# Nanobody recognition of an AraC/XylS-type HTH domain

The target is an HTH araC/xylS-type domain-containing protein from the Pseudomonas aeruginosa group, possibly shown as a single domain. Proteins of this family are typically transcription regulators that bind DNA through helix-turn-helix motifs.

The site poses a mixed chemical problem. It is mostly helical, and its greasy side chains sit among acids, arginines and histidines. A binder has to cover the nonpolar patches while giving the charged groups suitable partners. Every structure and outcome on this page is computed; none has been measured.

Target sequence: MARFHSLFLAETGQTPMDYARSRRLHQAHELLLESSLAVGEIAARVGYASQSAFTAALVREFGVTPRQLRRESRDKTG

Starting nanobody (VHH), the first reference: EVQLVESGGGVVQPGGSLRLSCVASRIISSIDYMAWYRQTPGNQRDWLATILGSGSTYYADSVKGRFTVSRDNAKNTVYLQMNSLRPEDTALYYCRDIRNNYWGQGTLVTVSS

The predicted pose of the binder on its target:
């Protein structure tokens, strides 16, 4: 019981840093799919100092690069 | 309201296999951008695998070759097949609808002899 509660509290404790990072990367995800903004521009808008840092964060969070994500979106619309 | 429900977790010996399921509710009209994560106490959630609408799959290096993500659109379900399990795979496993940013409640996997 106590160990199980600790796992849930750690999960639901929702550190401000984890929440903010997740929201920024989700916003970037939306911009990549729904706009024609350059990848560097999106990276800057969501607070990354470089395109390479942004790409690494996106891959870590979603498993895809900005280019892969945009190719997937464009292919679906034909 | 619950949008994603993971199941299939349990206790398994090292070297064993489990298949996790993530059933999406009817309010999720498409499961074409789904991913799996896991979390150990005191750590961030780690990304494991992603499946895209095209069927393309991507894997973290730590699970590549051992885990396979797949989708059954008729059942509105995404699966994670986990083979050759190790004690370090012990974690709470989550699925995520990336398009809508929904998370499930998680299913616990324990790999222990």
């Amino acid at each position: 019981m106590a160990r199980f509660h600790s796992l849930f509290l750690a999960e639901t404790g929702q550190t401000p840093m984890d929440y903010a990072r997740s929201r920024r990367l989700h916003q970037a995800h939306e911009l990549l799919l729904e706009s024609s903004l350059a990848v560097g521009e999106i990276a800057a808008r969501v607070g990354y100092a470089s395109q390479s840092a942004f790409t690494a964060a996106l891959v870590r969070e979603f498993g895809v690069t900005p280019r892969q994500l945009r190719r997937e979106s464009r292919d679906k619309t034909g | 309201e619950v949008q994603l429900v993971e199941s299939g977790g349990g206790v398994v010996q090292p070297g064993g296999s489990l298949r996790l399921s993530c059933v999406a509710s009817r309010i999720i009209s498409s499961i074409d951008y789904m991913a799996w994560y896991r979390q150990t106490p005191g750590n961030q959630r780690d990304w494991l695998a992603t499946i895209l609408g095209s069927g393309s799959t991507y894997y973290a290096d730590s699970v590549k070759g051992r885990f396979t993500v797949s989708r059954d659109n008729a059942k509105n379900t995404v699966y994670l097949q986990m083979n050759s399990l190790r004690p370090e795979d012990t974690a709470l496993y989550y699925c995520r609808d990336i398009r809508n940013n929904y998370w499930g409640q998680g299913t616990l996997v324990t790999v222990s002899s």

In the starting model, binder CDR3 reaches the target's H26, H29, E61 and F62. CDR2 lies along F62, V64, Q68 and E72, while CDR1 touches H29, L69 and K76. Framework residues Y37, Q44 and W47 add contacts around R21 and E61 to G63.

## CDR2 tip and CDR3 core

The first mutant carries S54->D. In the reference, binder S54 hydrogen-bonds to the target's E72 through both its backbone and its side chain. The substitution is predicted to destabilize the complex, and the reference stays. The model gives no settled pose for D54, but an acid facing E72 probably suffers like-charge repulsion.

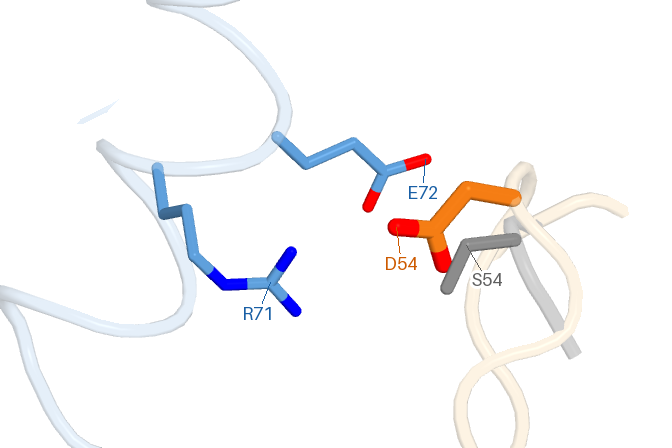
Close-up of S54->D with target residues R71 and E72; the old side chain is gray, the new one orange and the target blue. Only one of the repeated predictions is pictured each time, with dashes for its possible hydrogen bonds; the text counts only contacts that most of the models share.

The next mutant is I98->D/R99->G. Binder I98 packs on the target's H29 and F62 and makes a backbone hydrogen bond to H26, while R99 only grazes the two histidines. When both substitutions are applied, contact with the target should weaken severely, so the reference is kept. No reliable pose emerges. A charged aspartate is likely a poor replacement for a greasy side chain against F62, though the pair leaves the share of R99->G open.

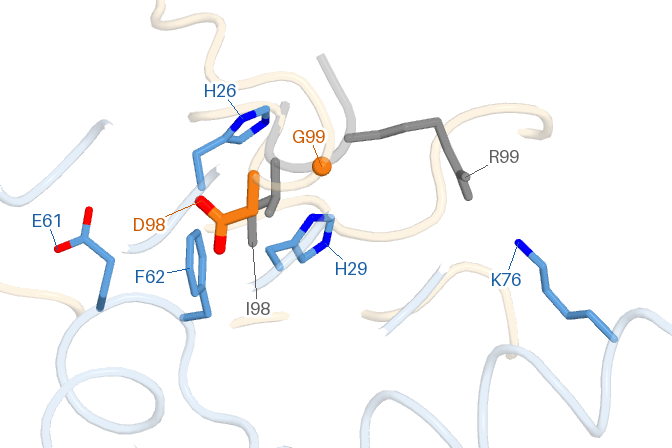
Close-up of I98->D/R99->G, laid onto the earlier design's pose, with target residues H26, H29, E61, F62 and K76.

I98->Y tests the same CDR3 position alone, with the same contacts to H26, H29 and F62 at stake. Binding is expected to decrease sharply relative to the reference, which remains in place. Y98 has no dependable pose; tyrosine's larger, partly polar side chain may not fit where isoleucine sits.

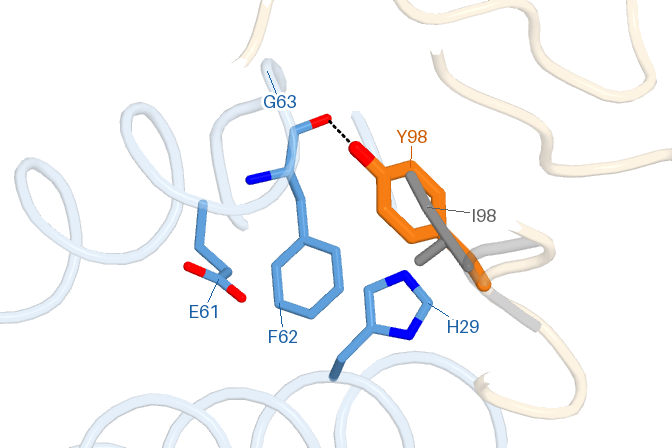
Close-up of I98->Y with target residues H29, E61, F62 and G63.

R96->K/N101->Y changes two other CDR3 residues. R96 forms a salt bridge with the target's E61, and N101 packs on H26. This mutant probably binds less strongly, by the model's estimate, and is not carried forward. Its contacts are unresolved. Lysine keeps the positive charge, so loss of charge cannot be the explanation, and the two substitutions are not separated.

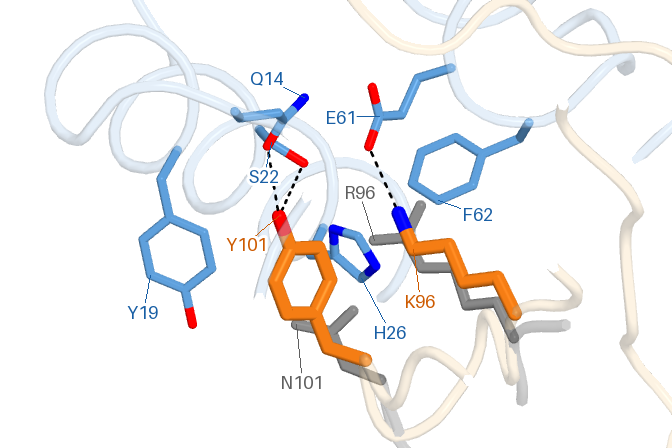
Close-up of R96->K/N101->Y with target residues Q14, Y19, S22, H26, E61 and F62.

## CDR2 floor and CDR1

L52->N/R96->H pairs CDR2 with CDR3. Binder L52 packs on the target's V64 and E72; R96 holds the salt bridge with E61. With both substitutions, predicted binding weakens markedly, and the reference is unchanged. There is no trustworthy pose to inspect. Polar asparagine probably makes a poorer partner for V64 than leucine does, but the histidine could be equally to blame.

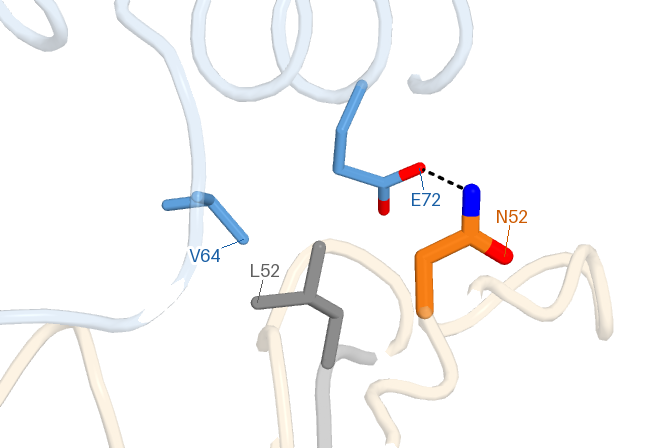
Close-up of the L52->N substitution with target residues V64 and E72.

Y33->L/T50->Q joins CDR1 to CDR2. Y33 packs on the target's H29 and L69, and the T50 side chain hydrogen-bonds to the backbone of F62. Should this mutant be made, recognition of the target is predicted to deteriorate badly; the reference stands. Neither new side chain is placed with confidence, so the contacts do not say which one does the damage.

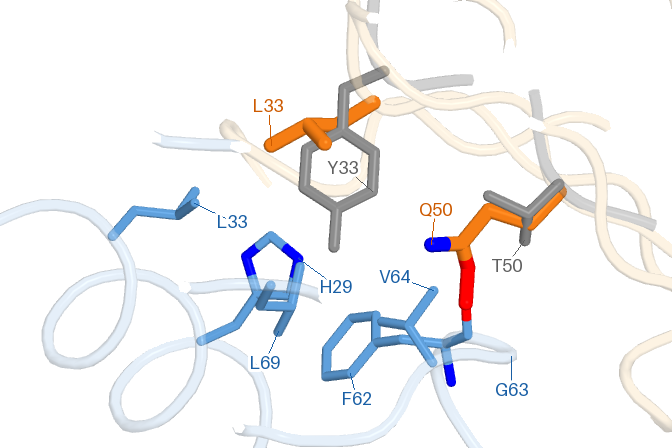
Close-up of Y33->L/T50->Q with target residues H29, L33, F62, G63, V64 and L69.

Y58->S/N101->Q replaces a CDR2 tyrosine that packs on the target's V64 and Q68, and a CDR3 asparagine that packs on H26. The predicted outcome is a complex about as stable as before, so the reference is retained. S58 now hydrogen-bonds to the backbone of G63, and Q101 still packs on H26. These contacts may offset the lost hydrogen bonds from Q44 to R21 and from the I98 backbone to H26.

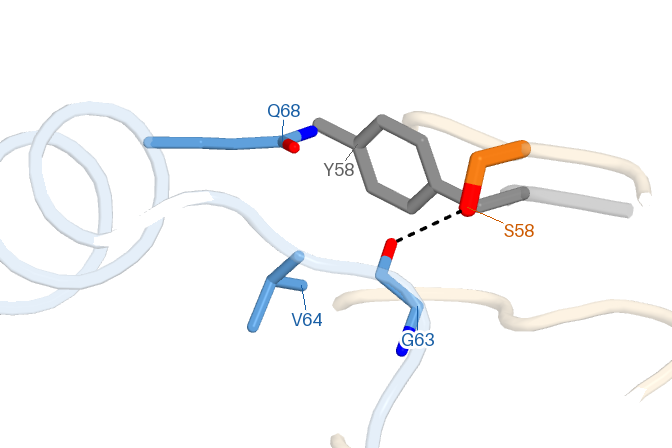
Close-up of the Y58->S substitution with target residues G63, V64 and Q68.

S54->R returns to the CDR2 tip, where S54 makes its backbone and side-chain hydrogen bonds to the target's E72. When it is applied, contact should persist at much the same predicted strength, and the reference does not change. R54 keeps the backbone hydrogen bond and packs on E72, while binder R96 also gains packing on F62. Arginine's positive charge plausibly suits the acid at E72.

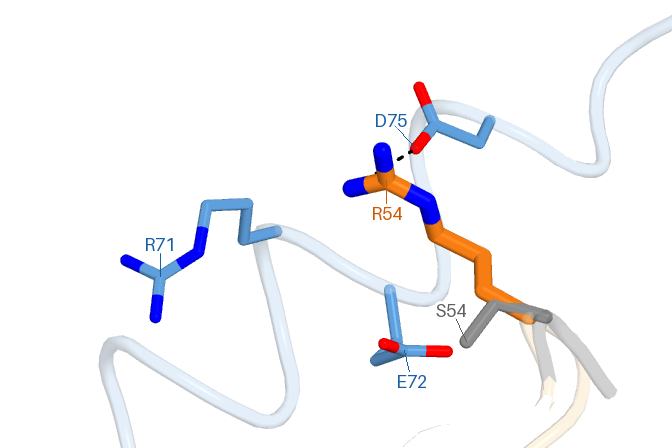
Close-up of S54->R with target residues R71, E72 and D75.

G53->S/I98->L alters a CDR2 glycine that skims the target's E72 and the CDR3 isoleucine lying against H29 and F62. Binding is expected to stay roughly level with the reference, which is kept. S53 gains a hydrogen bond to E72. L98 keeps its packing on F62 but loses its contacts with H26 and H29, and Q44 lets go of R21. Leucine is also greasy and similar in size, which may explain why the change is tolerated.

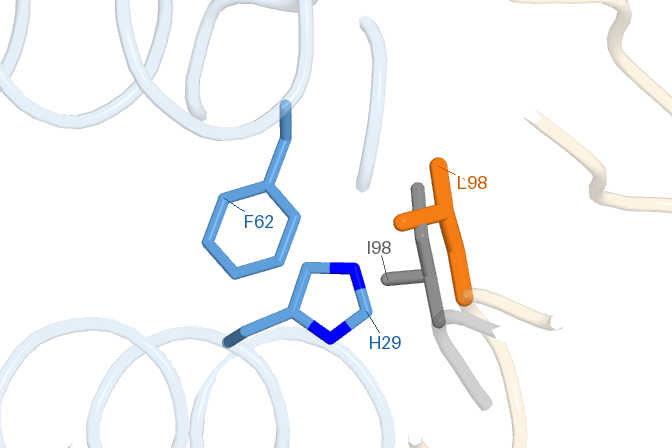
Close-up of the I98->L substitution with target residues H29 and F62.

## CDR3 end and the centre of CDR1

S56->F/N101->L places two nonpolar side chains at the interface's edges. In the reference, S56 has no steady partner and N101 packs on the target's H26. This mutant probably binds more strongly, according to the prediction, and becomes the new reference. F56 lightly touches E72, and L101 packs on R23, H26 and F62. Binder Y33 moves from H29 and L69 to the target's L33, and Q44 loses R21. The added nonpolar surface may help, but the pair does not show which substitution matters.

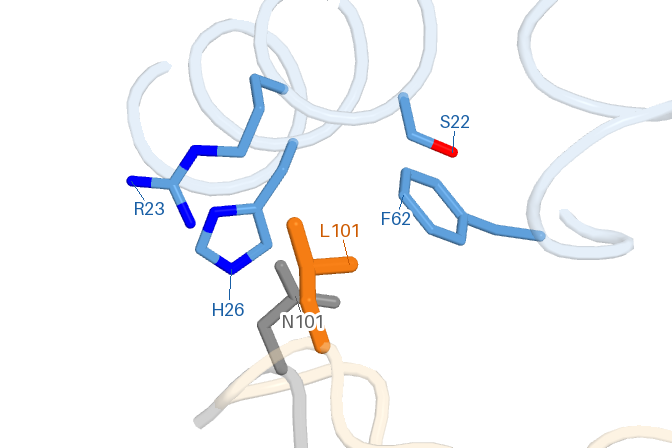
Close-up of the N101->L substitution with target residues S22, R23, H26 and F62.

Y33->D acts on that CDR1 tyrosine, now packed on the target's L33. With this substitution, predicted binding improves, and the mutant becomes the reference. D33 hydrogen-bonds to H29 and S73, polar partners that suit an acid and probably favor the change. W47 also gains contacts with E61 and the F62 backbone, and R99 packs on H26. In exchange, L52 leaves V64, S54 loses its side-chain hydrogen bond to E72, and Y58 leaves Q68.

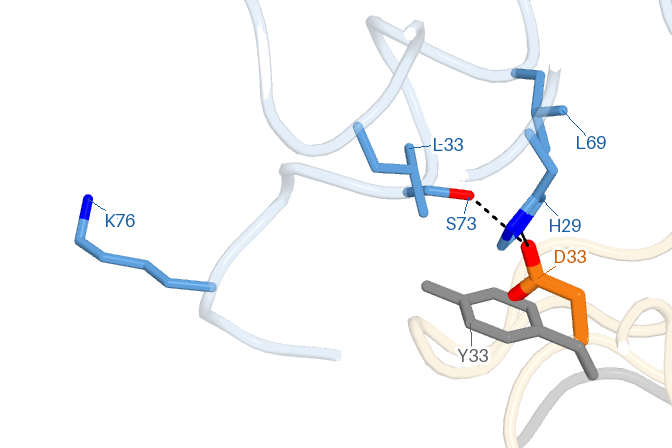
Close-up of Y33->D with target residues H29, L33, L69, S73 and K76.

Y102->K sits near the end of CDR3, where Y102 packs on the target's T12 and Y19. Should it be made, recognition of the target is predicted to continue essentially unaltered, and the reference stays. K102 keeps T12 but drops Y19, which suggests that the aromatic contact contributes little here.

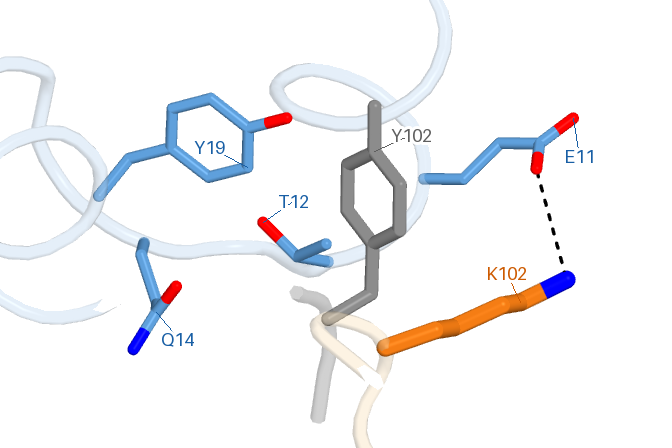
Close-up of Y102->K with target residues E11, T12, Q14 and Y19.

## CDR2 floor beside D33

L52->Y enlarges the CDR2 side chain that now packs on the target's E72. It is predicted to destabilize the complex strongly, and the reference is kept. No firm pose is available for Y52; tyrosine's extra bulk is a likely problem.

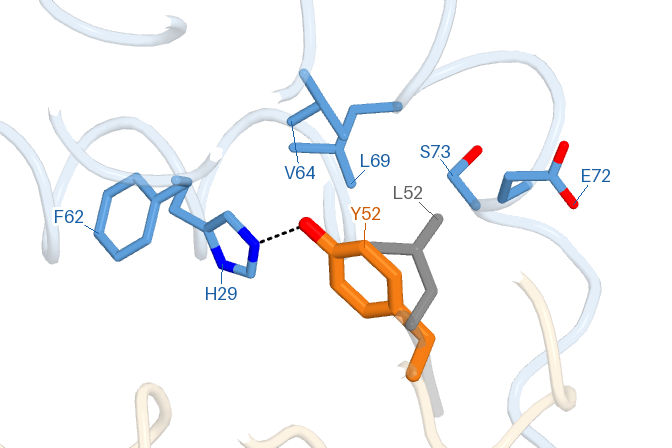
Close-up of L52->Y with target residues H29, F62, V64, L69, E72 and S73.

Y58->L affects a residue that packs on the target's V64 and hydrogen-bonds to E72. When it is applied, contact should hold at about the same predicted strength, so the reference remains. L58 still packs on V64, though the hydrogen bond to E72 and the packing of W47 on E61 disappear. The retained nonpolar contact probably compensates for much of this.

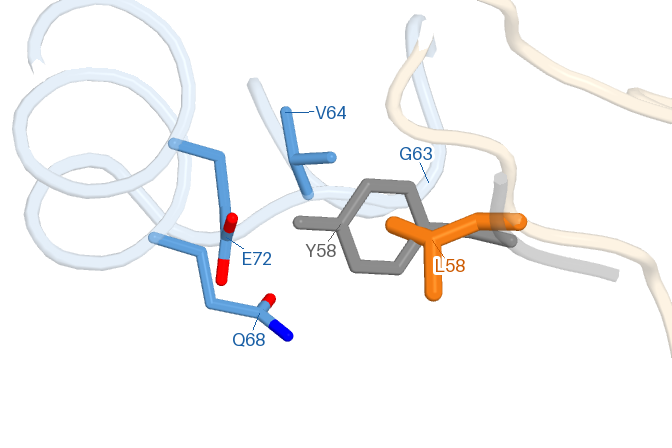
Close-up of Y58->L with target residues G63, V64, Q68 and E72.

D33->Y/I98->P restores the CDR1 tyrosine and adds a CDR3 proline. D33 hydrogen-bonds to the target's H29 and S73; I98 packs on H29 and F62. Binding is expected to decrease drastically relative to the reference, which is unchanged. The mutant's pose is too uncertain to read. Proline's rigidity may disturb the loop, but losing D33 could also contribute.

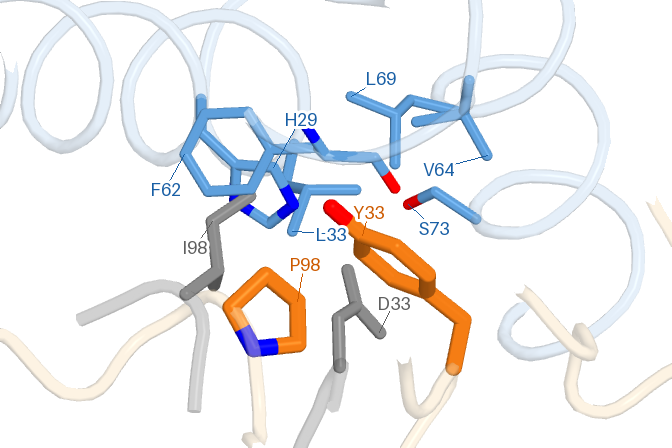
Close-up of D33->Y/I98->P with target residues H29, L33, F62, V64, L69 and S73.

## CDR3 end and CDR2 floor, revisited

L101->N restores the original CDR3 residue. L101 packs on the target's Y19, S22, R23 and H26, with a backbone hydrogen bond to Q14. The mutant probably binds more strongly, in the model's view, and becomes the reference. N101 keeps only H26, but the whole pose shifts: R99 forms a salt bridge with E34, R96 packs on F62, and L92 reaches L9. Contacts from R99 to H26, Y102 to Y19 and W103 to Q14 are lost. The new pairing of opposite charges is a plausible source of the gain.

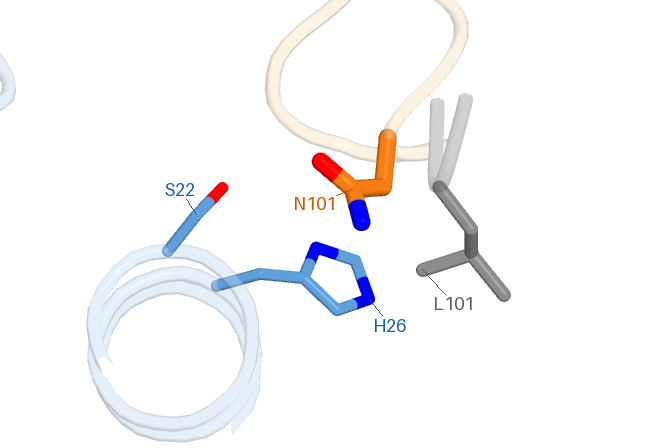
Close-up of L101->N, with the old binder laid onto the new pose, and target residues S22 and H26.

L52->Y/I98->L combines two positions already seen. L52 packs on the target's E72, and I98 on H29 and F62. With both substitutions, predicted binding weakens, and the reference stays. Y52 packs on L69 and E72, while L98 keeps H29 and F62 and adds a backbone hydrogen bond to H26. D33 gains a salt bridge with R74, D46 one with R60, and Q44 a hydrogen bond to R60. However, hydrogen bonds from D33 to H29, T50 to the F62 backbone and S54 to the E72 backbone are lost. Since L98 keeps its packing, the bulk of Y52 is the likelier cause.

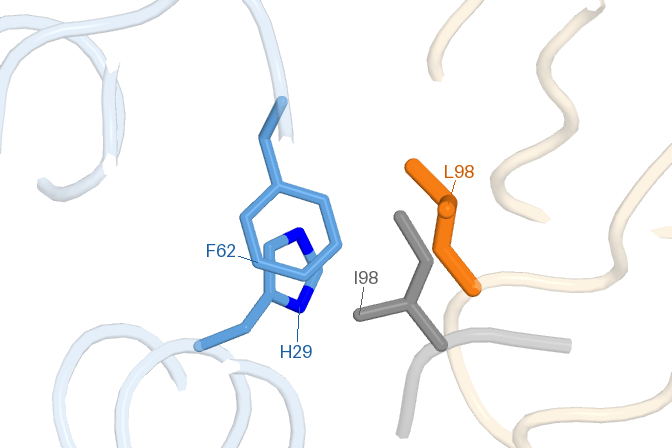
Close-up of the I98->L substitution with target residues H29 and F62.

L52->Y alone, now with N101 in the reference, again replaces the leucine packed on the target's E72. Should it be made, recognition is predicted to deteriorate greatly, and the reference is kept. Y52 packs on V64 and L69, Y58 on E72, and R99 forms a salt bridge with E30. Even so, the hydrogen bonds from D33 to H29 and from S54 to the E72 backbone vanish again, consistent with a larger side chain disturbing its neighbors.

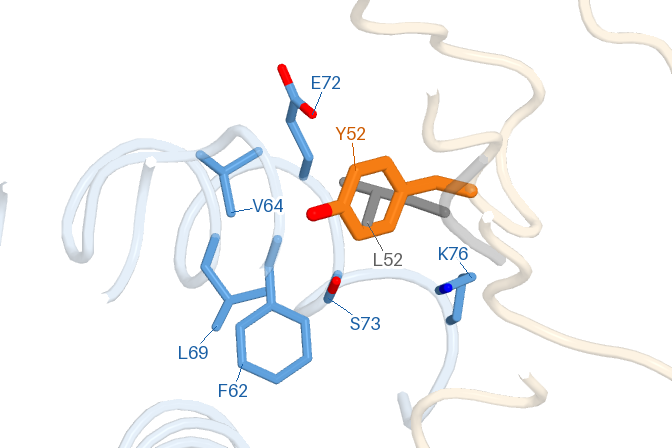
Close-up of L52->Y with target residues F62, V64, L69, E72, S73 and K76.

## The overall best and what the site wants

The overall best is the L101->N mutant. It differs from the starting design by Y33->D and S56->F, with N101 back in place. It is predicted to bind far better than the start, although its modelled interface is only moderately confident.

Final sequence: EVQLVESGGGVVQPGGSLRLSCVASRIISSIDDMAWYRQTPGNQRDWLATILGSGFTYYADSVKGRFTVSRDNAKNTVYLQMNSLRPEDTALYYCRDIRNNYWGQGTLVTVSS

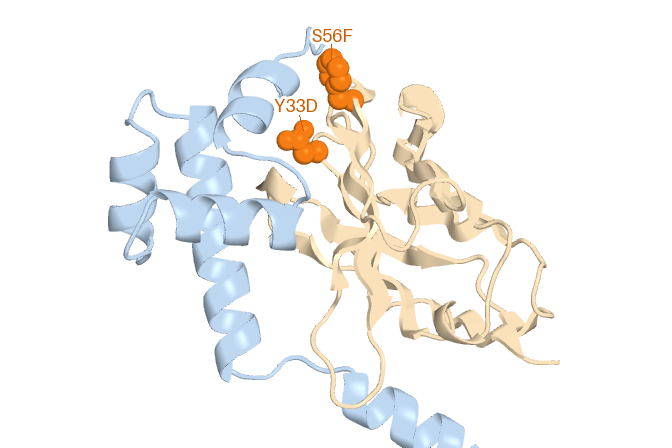
The whole final complex, with the target pale blue, the binder pale orange and the side chains that differ from the start shown as orange spheres.

The predictions favor a greasy center with polar contacts around it. Position 98 wants an aliphatic side chain against H29 and F62: isoleucine serves, leucine is tolerated in one pair, and tyrosine is strongly disfavored. Aspartate and proline also look poor, though each was tested only alongside another change. Position 52 favors leucine; tyrosine fails repeatedly, and asparagine fails in a pair.

At position 33, aspartate suits H29 and S73 better than tyrosine. Position 54 accepts serine or arginine beside E72, but an acid is best avoided. Arginine at 96 is a sensible partner for E61, since lysine and histidine appear only in losing pairs, where their own effect is unproven.

Positions 58 and 102 are more forgiving. At 101, asparagine is favored once D33 and F56 are present, while the separate benefit of F56 remains untested.